# Antibody Fv variants against a Maricaulis DCC family oxidoreductase

The binder covers an acidic loop, the start of the helix that follows it and a neighbouring patch of strands on its target, a thiol-disulfide oxidoreductase DCC family protein from Maricaulis. All structures and binding effects described here come from modelling, so experiments could give different results.

Target sequence: MTHANAVTAYYDDLCPICRHEMGAYVNKAPDLIRLHDCNGELPADIDRDAALASLHVRLPDGRVETGWSAFLAIWERMPEESRGLRWLARLTRPAPIRIVLNQIYLWLAPLRPRDRCRDGVCERPN

Starting antibody Fv: VH: QVQLQESGPGLVKPSQTLSLTCSFSGFSFSTSNVAVGWIRQPSGKGLEWLAHIYSSNEKFYNPSLKSRLTISKDTSKNQVSLKITSVTAADTAVYFCAHISTTSGGMAYWGQGTLVTVSS VL: DIQMTQSTSSLSASVGDRVTITCRASQSIDKYLNWYQQKPGKAVKLLIYYASTLQSGVPSRFSGSGSGTDYTLTISSLQQEDFATYFCQQYLLYPLTFGQGTKLEIK

Predicted starting complex, target first:
């Protein structure tokens, strides 16, 4: 842990959209965002099937947020150049809004393409 | 109020199969992403993790006992079961079930335990 | 497998003492460590998760610290009800493993 407020995002590295989005967050806040590929080994409190279905983020106190709440944790840590994301997080955190957006996210998440890998060779999804 | 309670046979003969049931309340596999697991403690000794099962039905077993363990759940009855085959005196212990929180990361709620003695 | 070692099996202390219990992992566990309290005839109680985060309902006199392989549980002012056996447990990798326990006794 390089920063007391740093979080770890458990993401699907076989999902190109997820990989690119998470990479962008780390580039913006390298001291606050750590990435963990959920296709590898996971701590015992992270269910792989759940982590593949929705983003999981471990907070500095060890608690895990999922779905839209996981994105809120990342966006709150974005730098001044991306303060729009911080305001998006603040505006969407109230429960009625957060719940609706989380449902939209969960509804759309299975539609994300995944790279398919065979014998160490990966290809773009269709 | 999360509560868990173990039930088991008390006494089992060597080579038989030990069957344990964990009944719980205050949460459900259908409404939350949780895991329920089994831990045992021989008299005067430390704790040994045996197995646990997630709401997704994903299962994990202690490799030292994996060939003898079967964990399963019944979501409608709020129950988790563990079977241990071919028991010996080394399996005499207090058996606990525990709720594993995916939000706090620990085994936050434990049952009181049930003693199982393996004796001829 | 990750082995968890609590080098002290028994510790004597008086009410009001500051007590420290140590736990060492056989490899770095990156703060994936829990502390539990066990009293005879009672359900096991989670005290600390993720090395340093206090579980809800646990008195503030309990604290946890550490990183890498070395972790400690500290009780800042020991109370009568704190005499129990304390276990550490790692959850970084399967199989989940516990330390052998440290029994805290009245001096």
């Amino acid at each position: 842990m390089t920063h007391a407020n740093a979080v770890t995002a458990y993401y699907d590295d076989l999902c190109p959209i997820c990989r690119h989005e998470m990479g962008a967050y780390v580039n913006k806040a390298p001291d606050l965002i750590r990435l963990h590929d959920c296709n590898g080994e996971l701590p015992a409190d992270i269910d792989r099937d759940a982590a593949l279905a929705s983003l999981h983020v471990r907070l500095p106190d060890g608690r895990v947020e999922t779905g839209w709440s996981a994105f809120l944790a990342i966006w709150e840590r974005m730098p001044e150049e991306s303060r729009g994301l911080r305001w998006l997080a603040r505006l969407t955190r109230p429960a009625p809004i957060r719940i609706v957006l989380n449902q939209i996210y969960l509804w759309l998440a299975p539609l994300r393409p995944r790279d398919r890998c065979r014998d160490g060779v990966c290809e773009r999804p269709n | 109020q999360v509560q868990l309670q173990e039930s088991g046979p008390g006494l089992v003969k060597p080579s038989q199969t030990l069957s344990l049931t964990c009944s719980f309340s205050g949460f459900s596999f259908s409404t939350s992403n949780v895991a329920v697991g089994w831990i045992r403690q021989p008299s005067g000794k430390g704790l040994e993790w045996l197995a646990h099962i997630y709401s997704s039905n994903e299962k994990f077993y202690n490799p030292s006992l994996k060939s003898r363990l079967t964990i399963s759940k019944d979501t409608s009855k709020n129950q988790v079961s563990l079977k241990i085959t071919s028991v010996t005196a080394a399996d005499t212990a207090v058996y606990f079930c525990a709720h594993i929180s995916t939000t706090s990361g620990g085994m936050a709620y434990w049952g009181q335990g049930t003693l199982v003695t393996v004796s001829s | 497998d990750i082995q968890m070692t609590q080098s002290t099996s028994s510790l004597s202390a008086s009410v009001g003492d500051r007590v420290t219990i140590t736990c060492r992992a056989s490899q770095s566990i990156d703060k994936y460590l829990n502390w539990y309290q066990q009293k005879p005839g009672k359900a096991v109680k989670l005290l600390i998760y993720y090395a340093s985060t206090l579980q809800s309902g646990v008195p503030s006199r309990f604290s946890g610290s550490g990183s890498g392989t070395d972790y400690t549980l500290t009780i800042s002012s020991l109370q009568q009800e704190d005499f129990a056996t304390y276990f550490c447990q790692q959850y970084l990798l399967y199989p989940l493993t516990f330390g052998q326990g440290t029994k805290l006794e009245i001096k």

Binder residues are marked HC (heavy chain) or LC (light chain) and are numbered sequentially along each chain, not by an antibody scheme. Each step mutates the running best, initially the starting Fv, and is compared with it.

## CDR-L3, CDR-H3 and CDR-L1 around the acidic loop

Step 1 makes LC L96P in CDR-L3, and the variant is predicted to bind worse. LC L96 rests against target A44 in the acidic loop, while the proline variant cannot be placed reliably on the target. Proline has a shorter reach and restricts the backbone, so it may both give up this nonpolar contact and distort the CDR. The leucine stays.

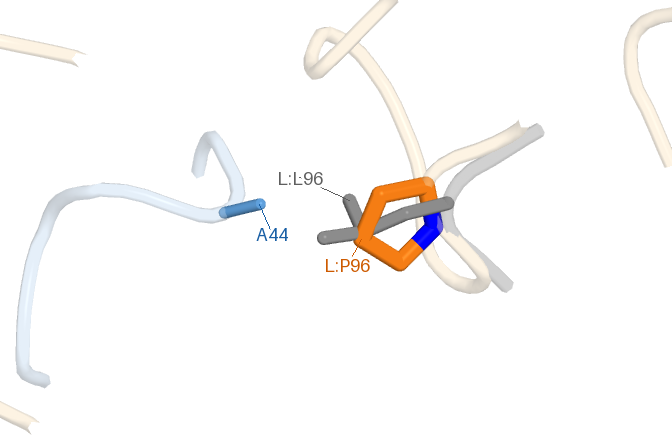
LC L96P is shown beside target A44, with the old side chain in gray, the new one in orange and the target in blue. In every panel, a dashed line is a polar contact in that particular model; the description keeps to bonds found in a majority of the models.

Step 2 pairs HC G105Y in CDR-H3 with LC D30W in CDR-L1, giving a much poorer predicted binder. Originally, HC G105 only grazes target D45, and LC D30 is just within reach of target R34. The variant has no dependable binding geometry. Large aromatic rings may not fit at one or both sites, but their effects cannot be separated, and neither is kept.

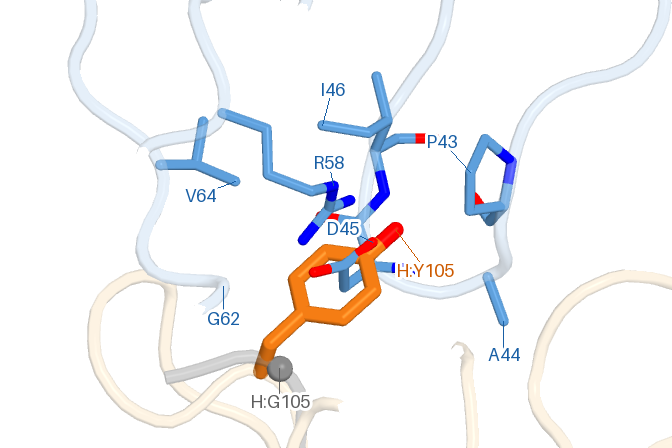
HC G105Y is overlaid on the earlier design's pose, near target P43 to I46, R58, G62 and V64.

With HC T103F in CDR-H3 and LC Y32S in CDR-L1, the step 3 variant is predicted to bind far more weakly. HC T103 forms a backbone-to-backbone hydrogen bond with target V64. LC Y32 hydrogen bonds to target Y10 and R58 and lies against P43 and R58. The variant's placement is uncertain, but serine is probably too short to replace that tyrosine, and phenylalanine may disturb the backbone pairing. The starting Fv remains the running best.

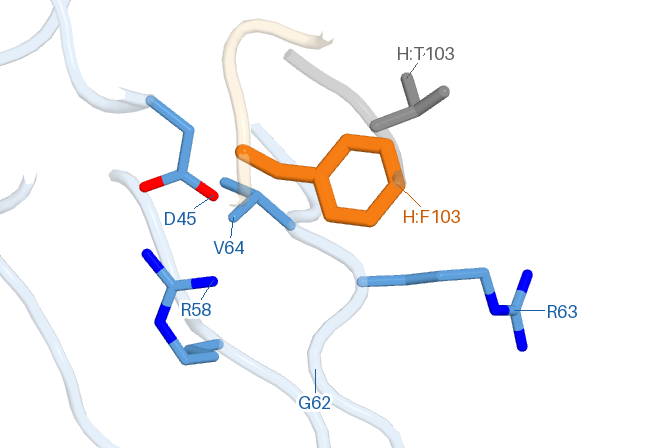
HC T103F is superposed on the earlier design's pose, with target D45, R58 and G62 to V64.

Step 4 combines HC T102S in CDR-H3 with LC L93I in CDR-L3, and the result is expected to be a much stronger binder. HC T102 makes only glancing contact with target D45 and V64, whereas the serine settles against V64. LC L93 leans on target E41, a contact that isoleucine largely gives up. Removing the threonine methyl group may let CDR-H3 sit closer to the target strand, although these small shifts neither explain the size of the gain nor show which mutation supplies it. Both are carried forward.

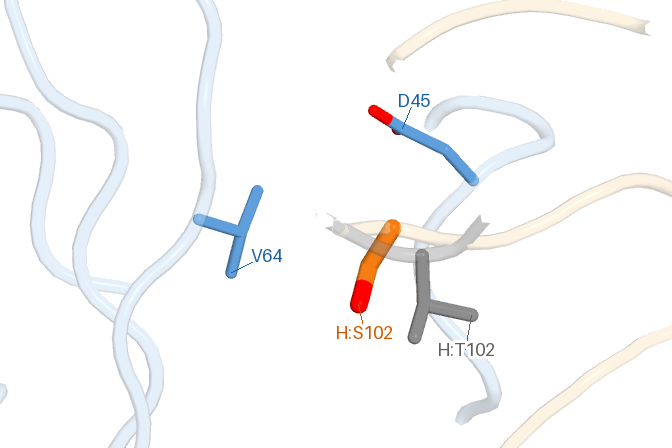
HC T102S is shown with target D45 and V64.

## CDR-H2 and its neighbours along the loop and helix

Step 5 introduces HC S56K in CDR-H2 and HC I100N in CDR-H3, and is predicted to bind much worse. Lysine keeps the serine's contact with target D49 but loses its hydrogen bond to D47, and it forms no salt bridge with either aspartate. Asparagine trades the isoleucine's packing against target D45 for a hydrogen bond to the A44 backbone. A positive charge and a new polar contact apparently fail to make up for the original fit, so the pair is dropped.

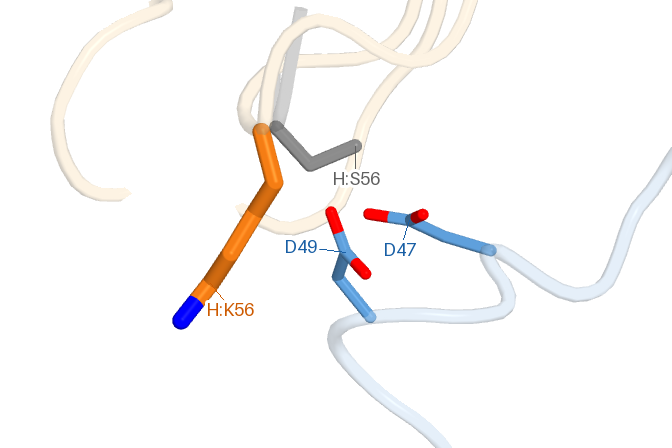
HC S56K is shown next to target D47 and D49.

In step 6, HC Y54L in CDR-H2 joins HC I100D and HC G105H in CDR-H3 to give a far poorer predicted binder. In the running best, HC Y54 hydrogen bonds to the target A44 backbone and lies against D47, while HC I100 and, marginally, HC G105 contact D45. No trustworthy pose emerges for the variant. Losing the ring and placing a carboxylate near target D45 are both plausible costs, and none of these mutations is retained.

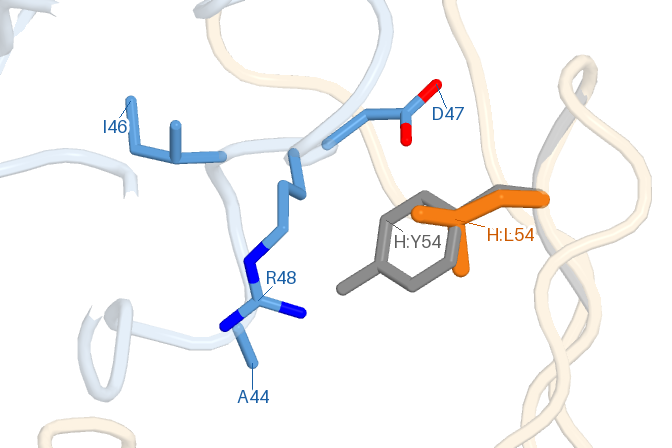
HC Y54L is laid onto the earlier design's pose, beside target A44 and I46 to R48.

Step 7 tests HC F60M in CDR-H2, HC G105R in CDR-H3 and LC Y50H in CDR-L2, and the variant is expected to be a weaker binder. HC F60 skims target R48, while methionine finds no lasting partner. HC R105 lies against target R63, bringing positive charges together. LC H50 keeps the tyrosine's contacts with target D61 and G62 but loses R58. Repulsion and the smaller ring could each contribute, and the step 4 design remains the running best.

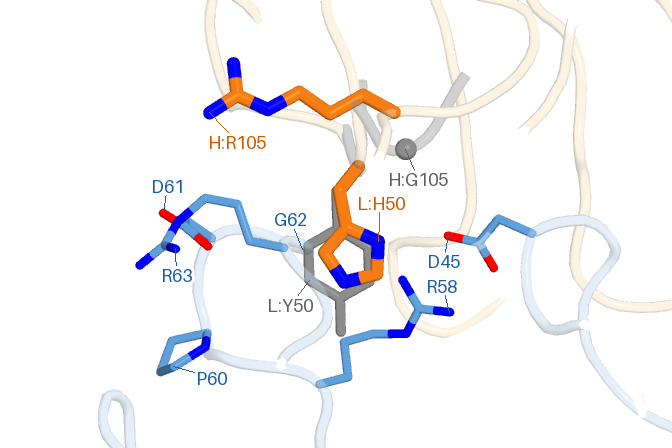
LC Y50H and HC G105R are shown with target D45, R58 and P60 to R63.

Step 8 makes HC Y54F alone, and this variant is predicted to bind more tightly. Removing the hydroxyl ends the hydrogen bond to the target A44 backbone, but the ring keeps its contact with D47 and now also meets I46. Elsewhere, HC S102 loses its packing against target V64. The nonpolar contact with I46 may be worth more than a hydrogen bond from a hydroxyl that must first shed water. HC F54 enters the running best.

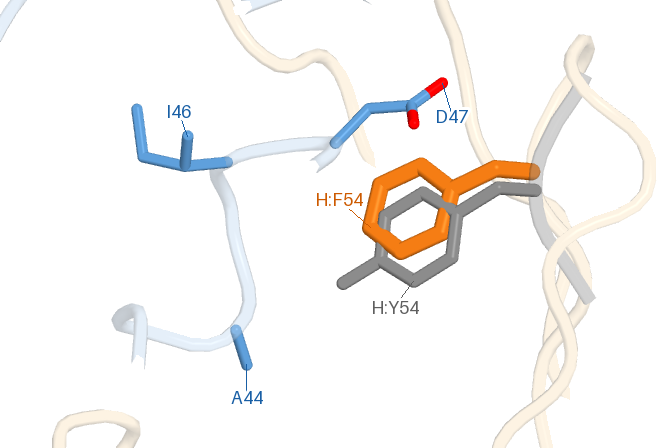
HC Y54F is shown among target A44, I46 and D47.

HC F54P, in step 9, yields a much poorer predicted binder. Proline loses the contact with target I46 and scarcely reaches D47. Its compact ring probably cannot cover the surface that phenylalanine occupies, and it may also bend CDR-H2. The mutation is not kept.

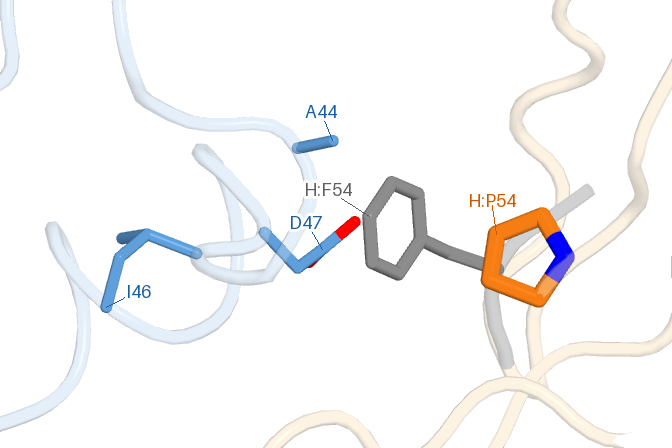
HC F54P is shown with target A44, I46 and D47.

## Light chain and CDR-H2 contacts across the loop and strands

Step 10 makes LC L96W, which is predicted to bind far worse. The leucine contacts target A44, and the tryptophan variant has no well-defined position on the target. The bulky indole may crowd the place where CDR-L3 meets the acidic loop. Taken with the proline result, this suggests a site suited to a medium-sized aliphatic side chain, and leucine is retained.

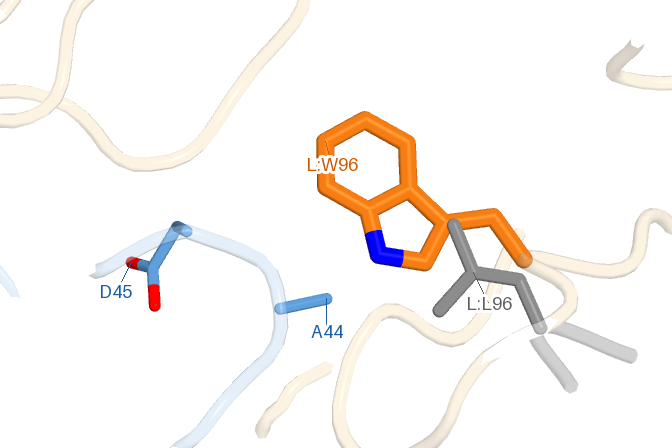
LC L96W is shown near target A44 and D45.

With LC T53R in CDR-L2, the step 11 variant is expected to be a far weaker binder. LC T53 sits against target D61 and hydrogen bonds to its backbone, in the turn between two strands. Although arginine is opposite in charge to D61, the modelled complex becomes unreliable. The site probably favors a short hydrogen-bonding side chain over a long charged one, and threonine stays.

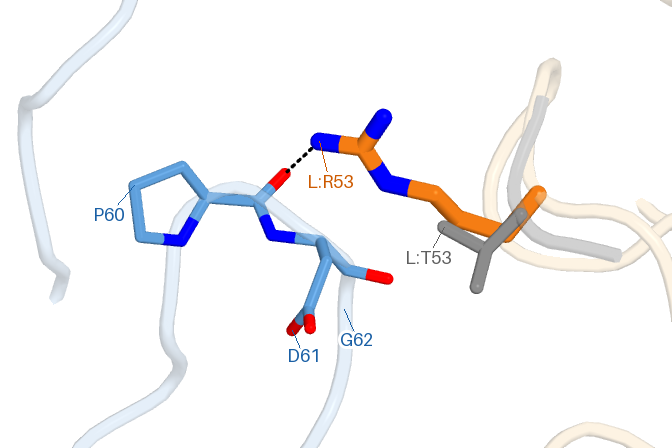
LC T53R is shown beside target P60, D61 and G62.

Step 12 brings together HC F54Y, LC Y32F and LC T53D, and the combination is predicted to bind much more weakly. Its pose is too uncertain to supply new contacts. HC F54Y reverses step 8, LC Y32F removes the hydroxyl available to target Y10 and R58, and LC T53D puts a negative charge beside target D61. Any of these could contribute, and the running best is unchanged.

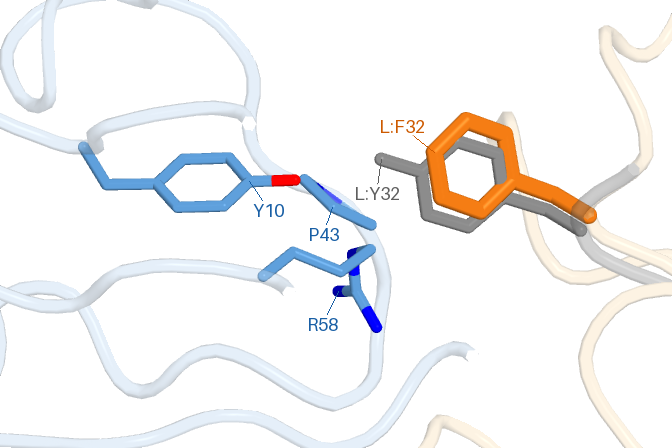
LC Y32F is overlaid on the earlier design's pose, with target Y10, P43 and R58.

Step 13 tries HC F54L and produces a far poorer predicted binder. Leucine still touches target D47 but no longer packs against I46. Hydrophobic character alone therefore seems insufficient. Leucine and proline both fall well behind phenylalanine, which suggests that the reach and flat face of an aromatic ring matter here. HC F54 is retained.

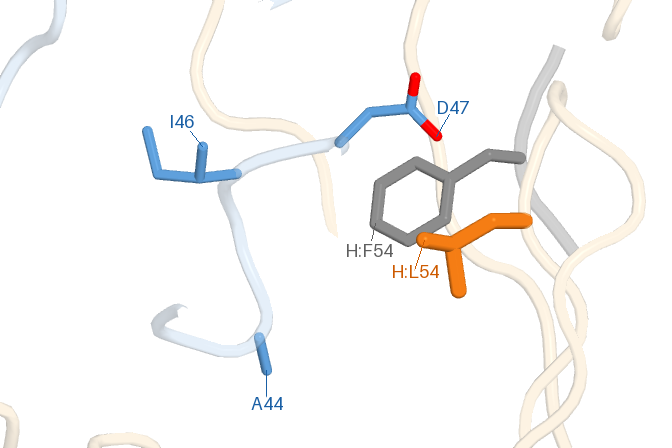
HC F54L is shown with target A44, I46 and D47.

In step 14, HC S55T in CDR-H2, LC Y49W in the framework and LC Y50F in CDR-L2 give a variant that is predicted to bind better. LC W49 keeps the contact with target R63 and extends to G62. LC F50 retains target R58, D61 and G62 and adds P60. HC S55 brushes target D47, whereas threonine has no persistent contact.

Elsewhere, HC N33 gains a hydrogen bond to the target D47 backbone, and HC F54 and HC S102 both come to rest against D45. Broader aromatic coverage of the turn and closer seating on the acidic loop may explain the gain, but no single mutation can be credited. All three pass into the running best.

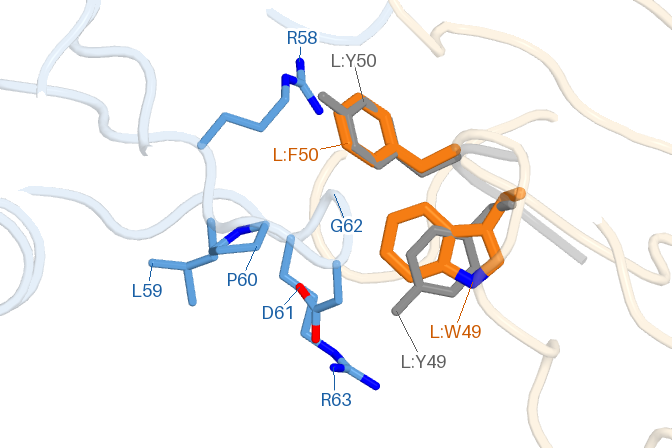
LC Y50F and LC Y49W are shown along target R58 to R63.

## Contacts around target R48 and R58

Step 15 makes HC E58D in CDR-H2, and the variant is predicted to bind about equally well. The glutamate, though near the like charge of target D47, forms a salt bridge with R48 and a hydrogen bond to its backbone. The shorter aspartate loses these interactions and lies near both D47 and D49. HC F54 and HC I100 also lose their packing against target D45. The contacts do not explain why the outcome changes so little, and the running best keeps glutamate.

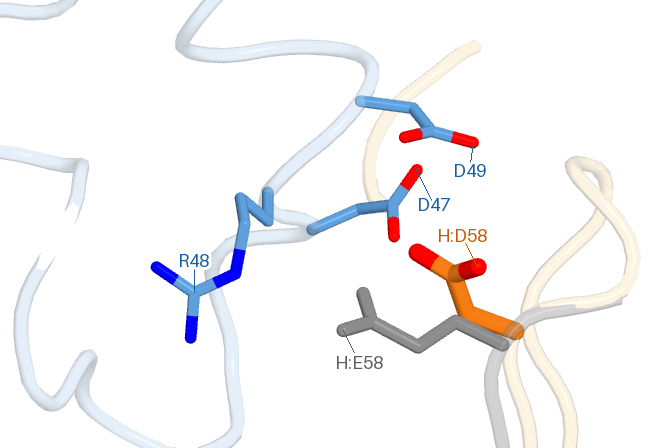
HC E58D is shown with target D47, R48 and D49.

Step 16 combines LC Y32S with LC F50Y, and a weaker binder is expected. Serine holds none of the tyrosine's contacts with target Y10, P43 and R58, while LC Y50 touches the same residues as the phenylalanine. HC F54 and HC I100 again lose contact with target D45. The pattern points to LC Y32S as the likelier cause, though it is not tested alone. Neither mutation is kept.

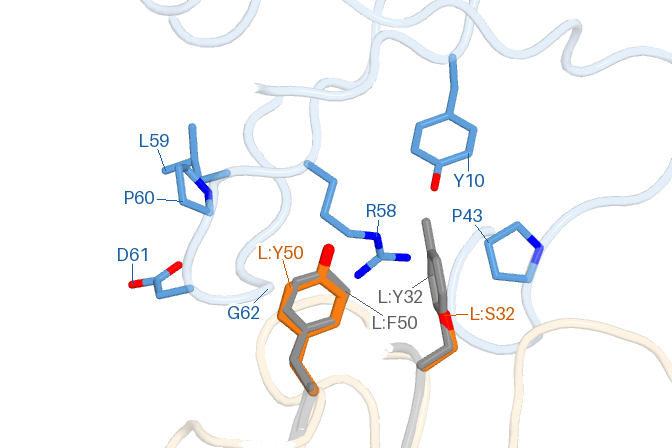
LC F50Y and LC Y32S are shown with target Y10, P43 and R58 to G62.

With LC Y32E alone, the step 17 variant is predicted to bind far more weakly. Glutamate stays against target P43 and forms a salt bridge with R58, in place of the tyrosine's hydrogen bonds to Y10 and R58 and its packing against R58. In addition, HC E58 comes close to the like charge of target D49, and HC F54 loses D45. The salt bridge appears to be a poor substitute for a ring that both packs and hydrogen bonds, so tyrosine stays.

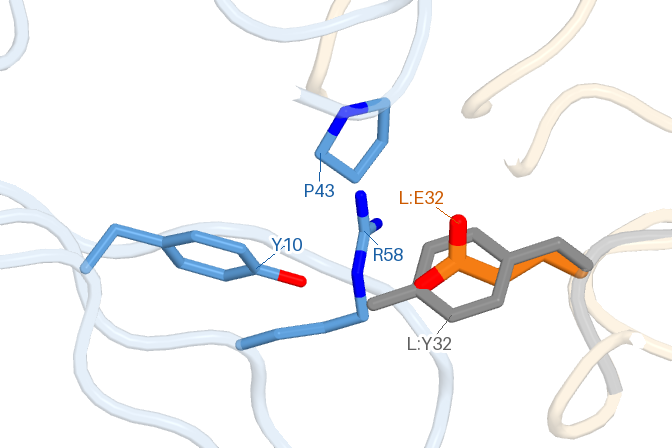
LC Y32E is shown beside target Y10, P43 and R58.

## The interface as a whole

The best design overall is the step 14 variant, which is predicted to bind far better than the starting Fv. It carries HC Y54F, HC S55T, HC T102S, LC Y49W, LC Y50F and LC L93I, and its interface is modelled with confidence.

Its sequence is: VH: QVQLQESGPGLVKPSQTLSLTCSFSGFSFSTSNVAVGWIRQPSGKGLEWLAHIFTSNEKFYNPSLKSRLTISKDTSKNQVSLKITSVTAADTAVYFCAHISSTSGGMAYWGQGTLVTVSS VL: DIQMTQSTSSLSASVGDRVTITCRASQSIDKYLNWYQQKPGKAVKLLIWFASTLQSGVPSRFSGSGSGTDYTLTISSLQQEDFATYFCQQYLIYPLTFGQGTKLEIK

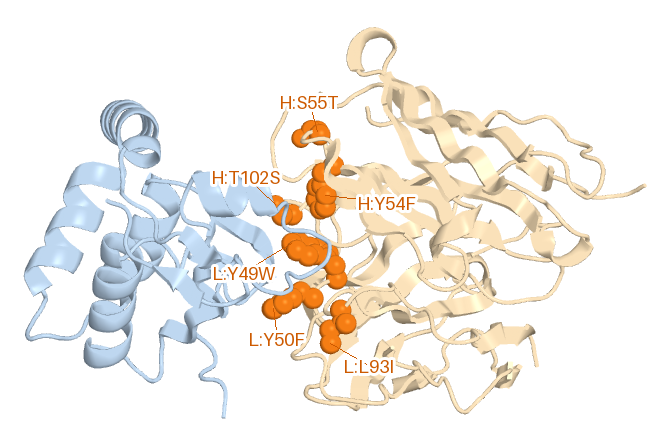
The whole final complex is shown with the target in pale blue, the binder in pale orange and the side chains that differ from the start as orange spheres.

On the target's acidic loop, the predictions favor close packing and neutral hydrogen bonds. Phenylalanine at HC 54 covers target D45 to D47, and HC I100 also rests against D45. Leucine at LC 96 joins LC Y94 against target A44, whose backbone pairs with that of LC Y91. Small polar residues complete this surface: HC N33 and HC S56 hydrogen bond to target D47, and HC S102 contacts D45 and pairs with the V64 backbone. HC E58 reaches target R48, although aspartate is predicted to serve about as well.

On the strands and their turn, the predictions favor aromatic coverage. This means tyrosine at LC 32 for target Y10, P43 and R58, and large rings at LC 49 and LC 50 over target R58 and P60 to R63. Beside them, threonine at LC 53 suits the target D61 backbone.

The predictions disfavor leucine or proline at HC 54, proline or tryptophan at LC 96, arginine at LC 53 and glutamate at LC 32. Bulky replacements for HC G105 also fare poorly, though they are tested only alongside other mutations. Every variant that adds a charge is a poorer predicted binder, even with an opposite target charge nearby, which suggests that this surface rewards shape and hydrogen-bond geometry more than simple charge matching.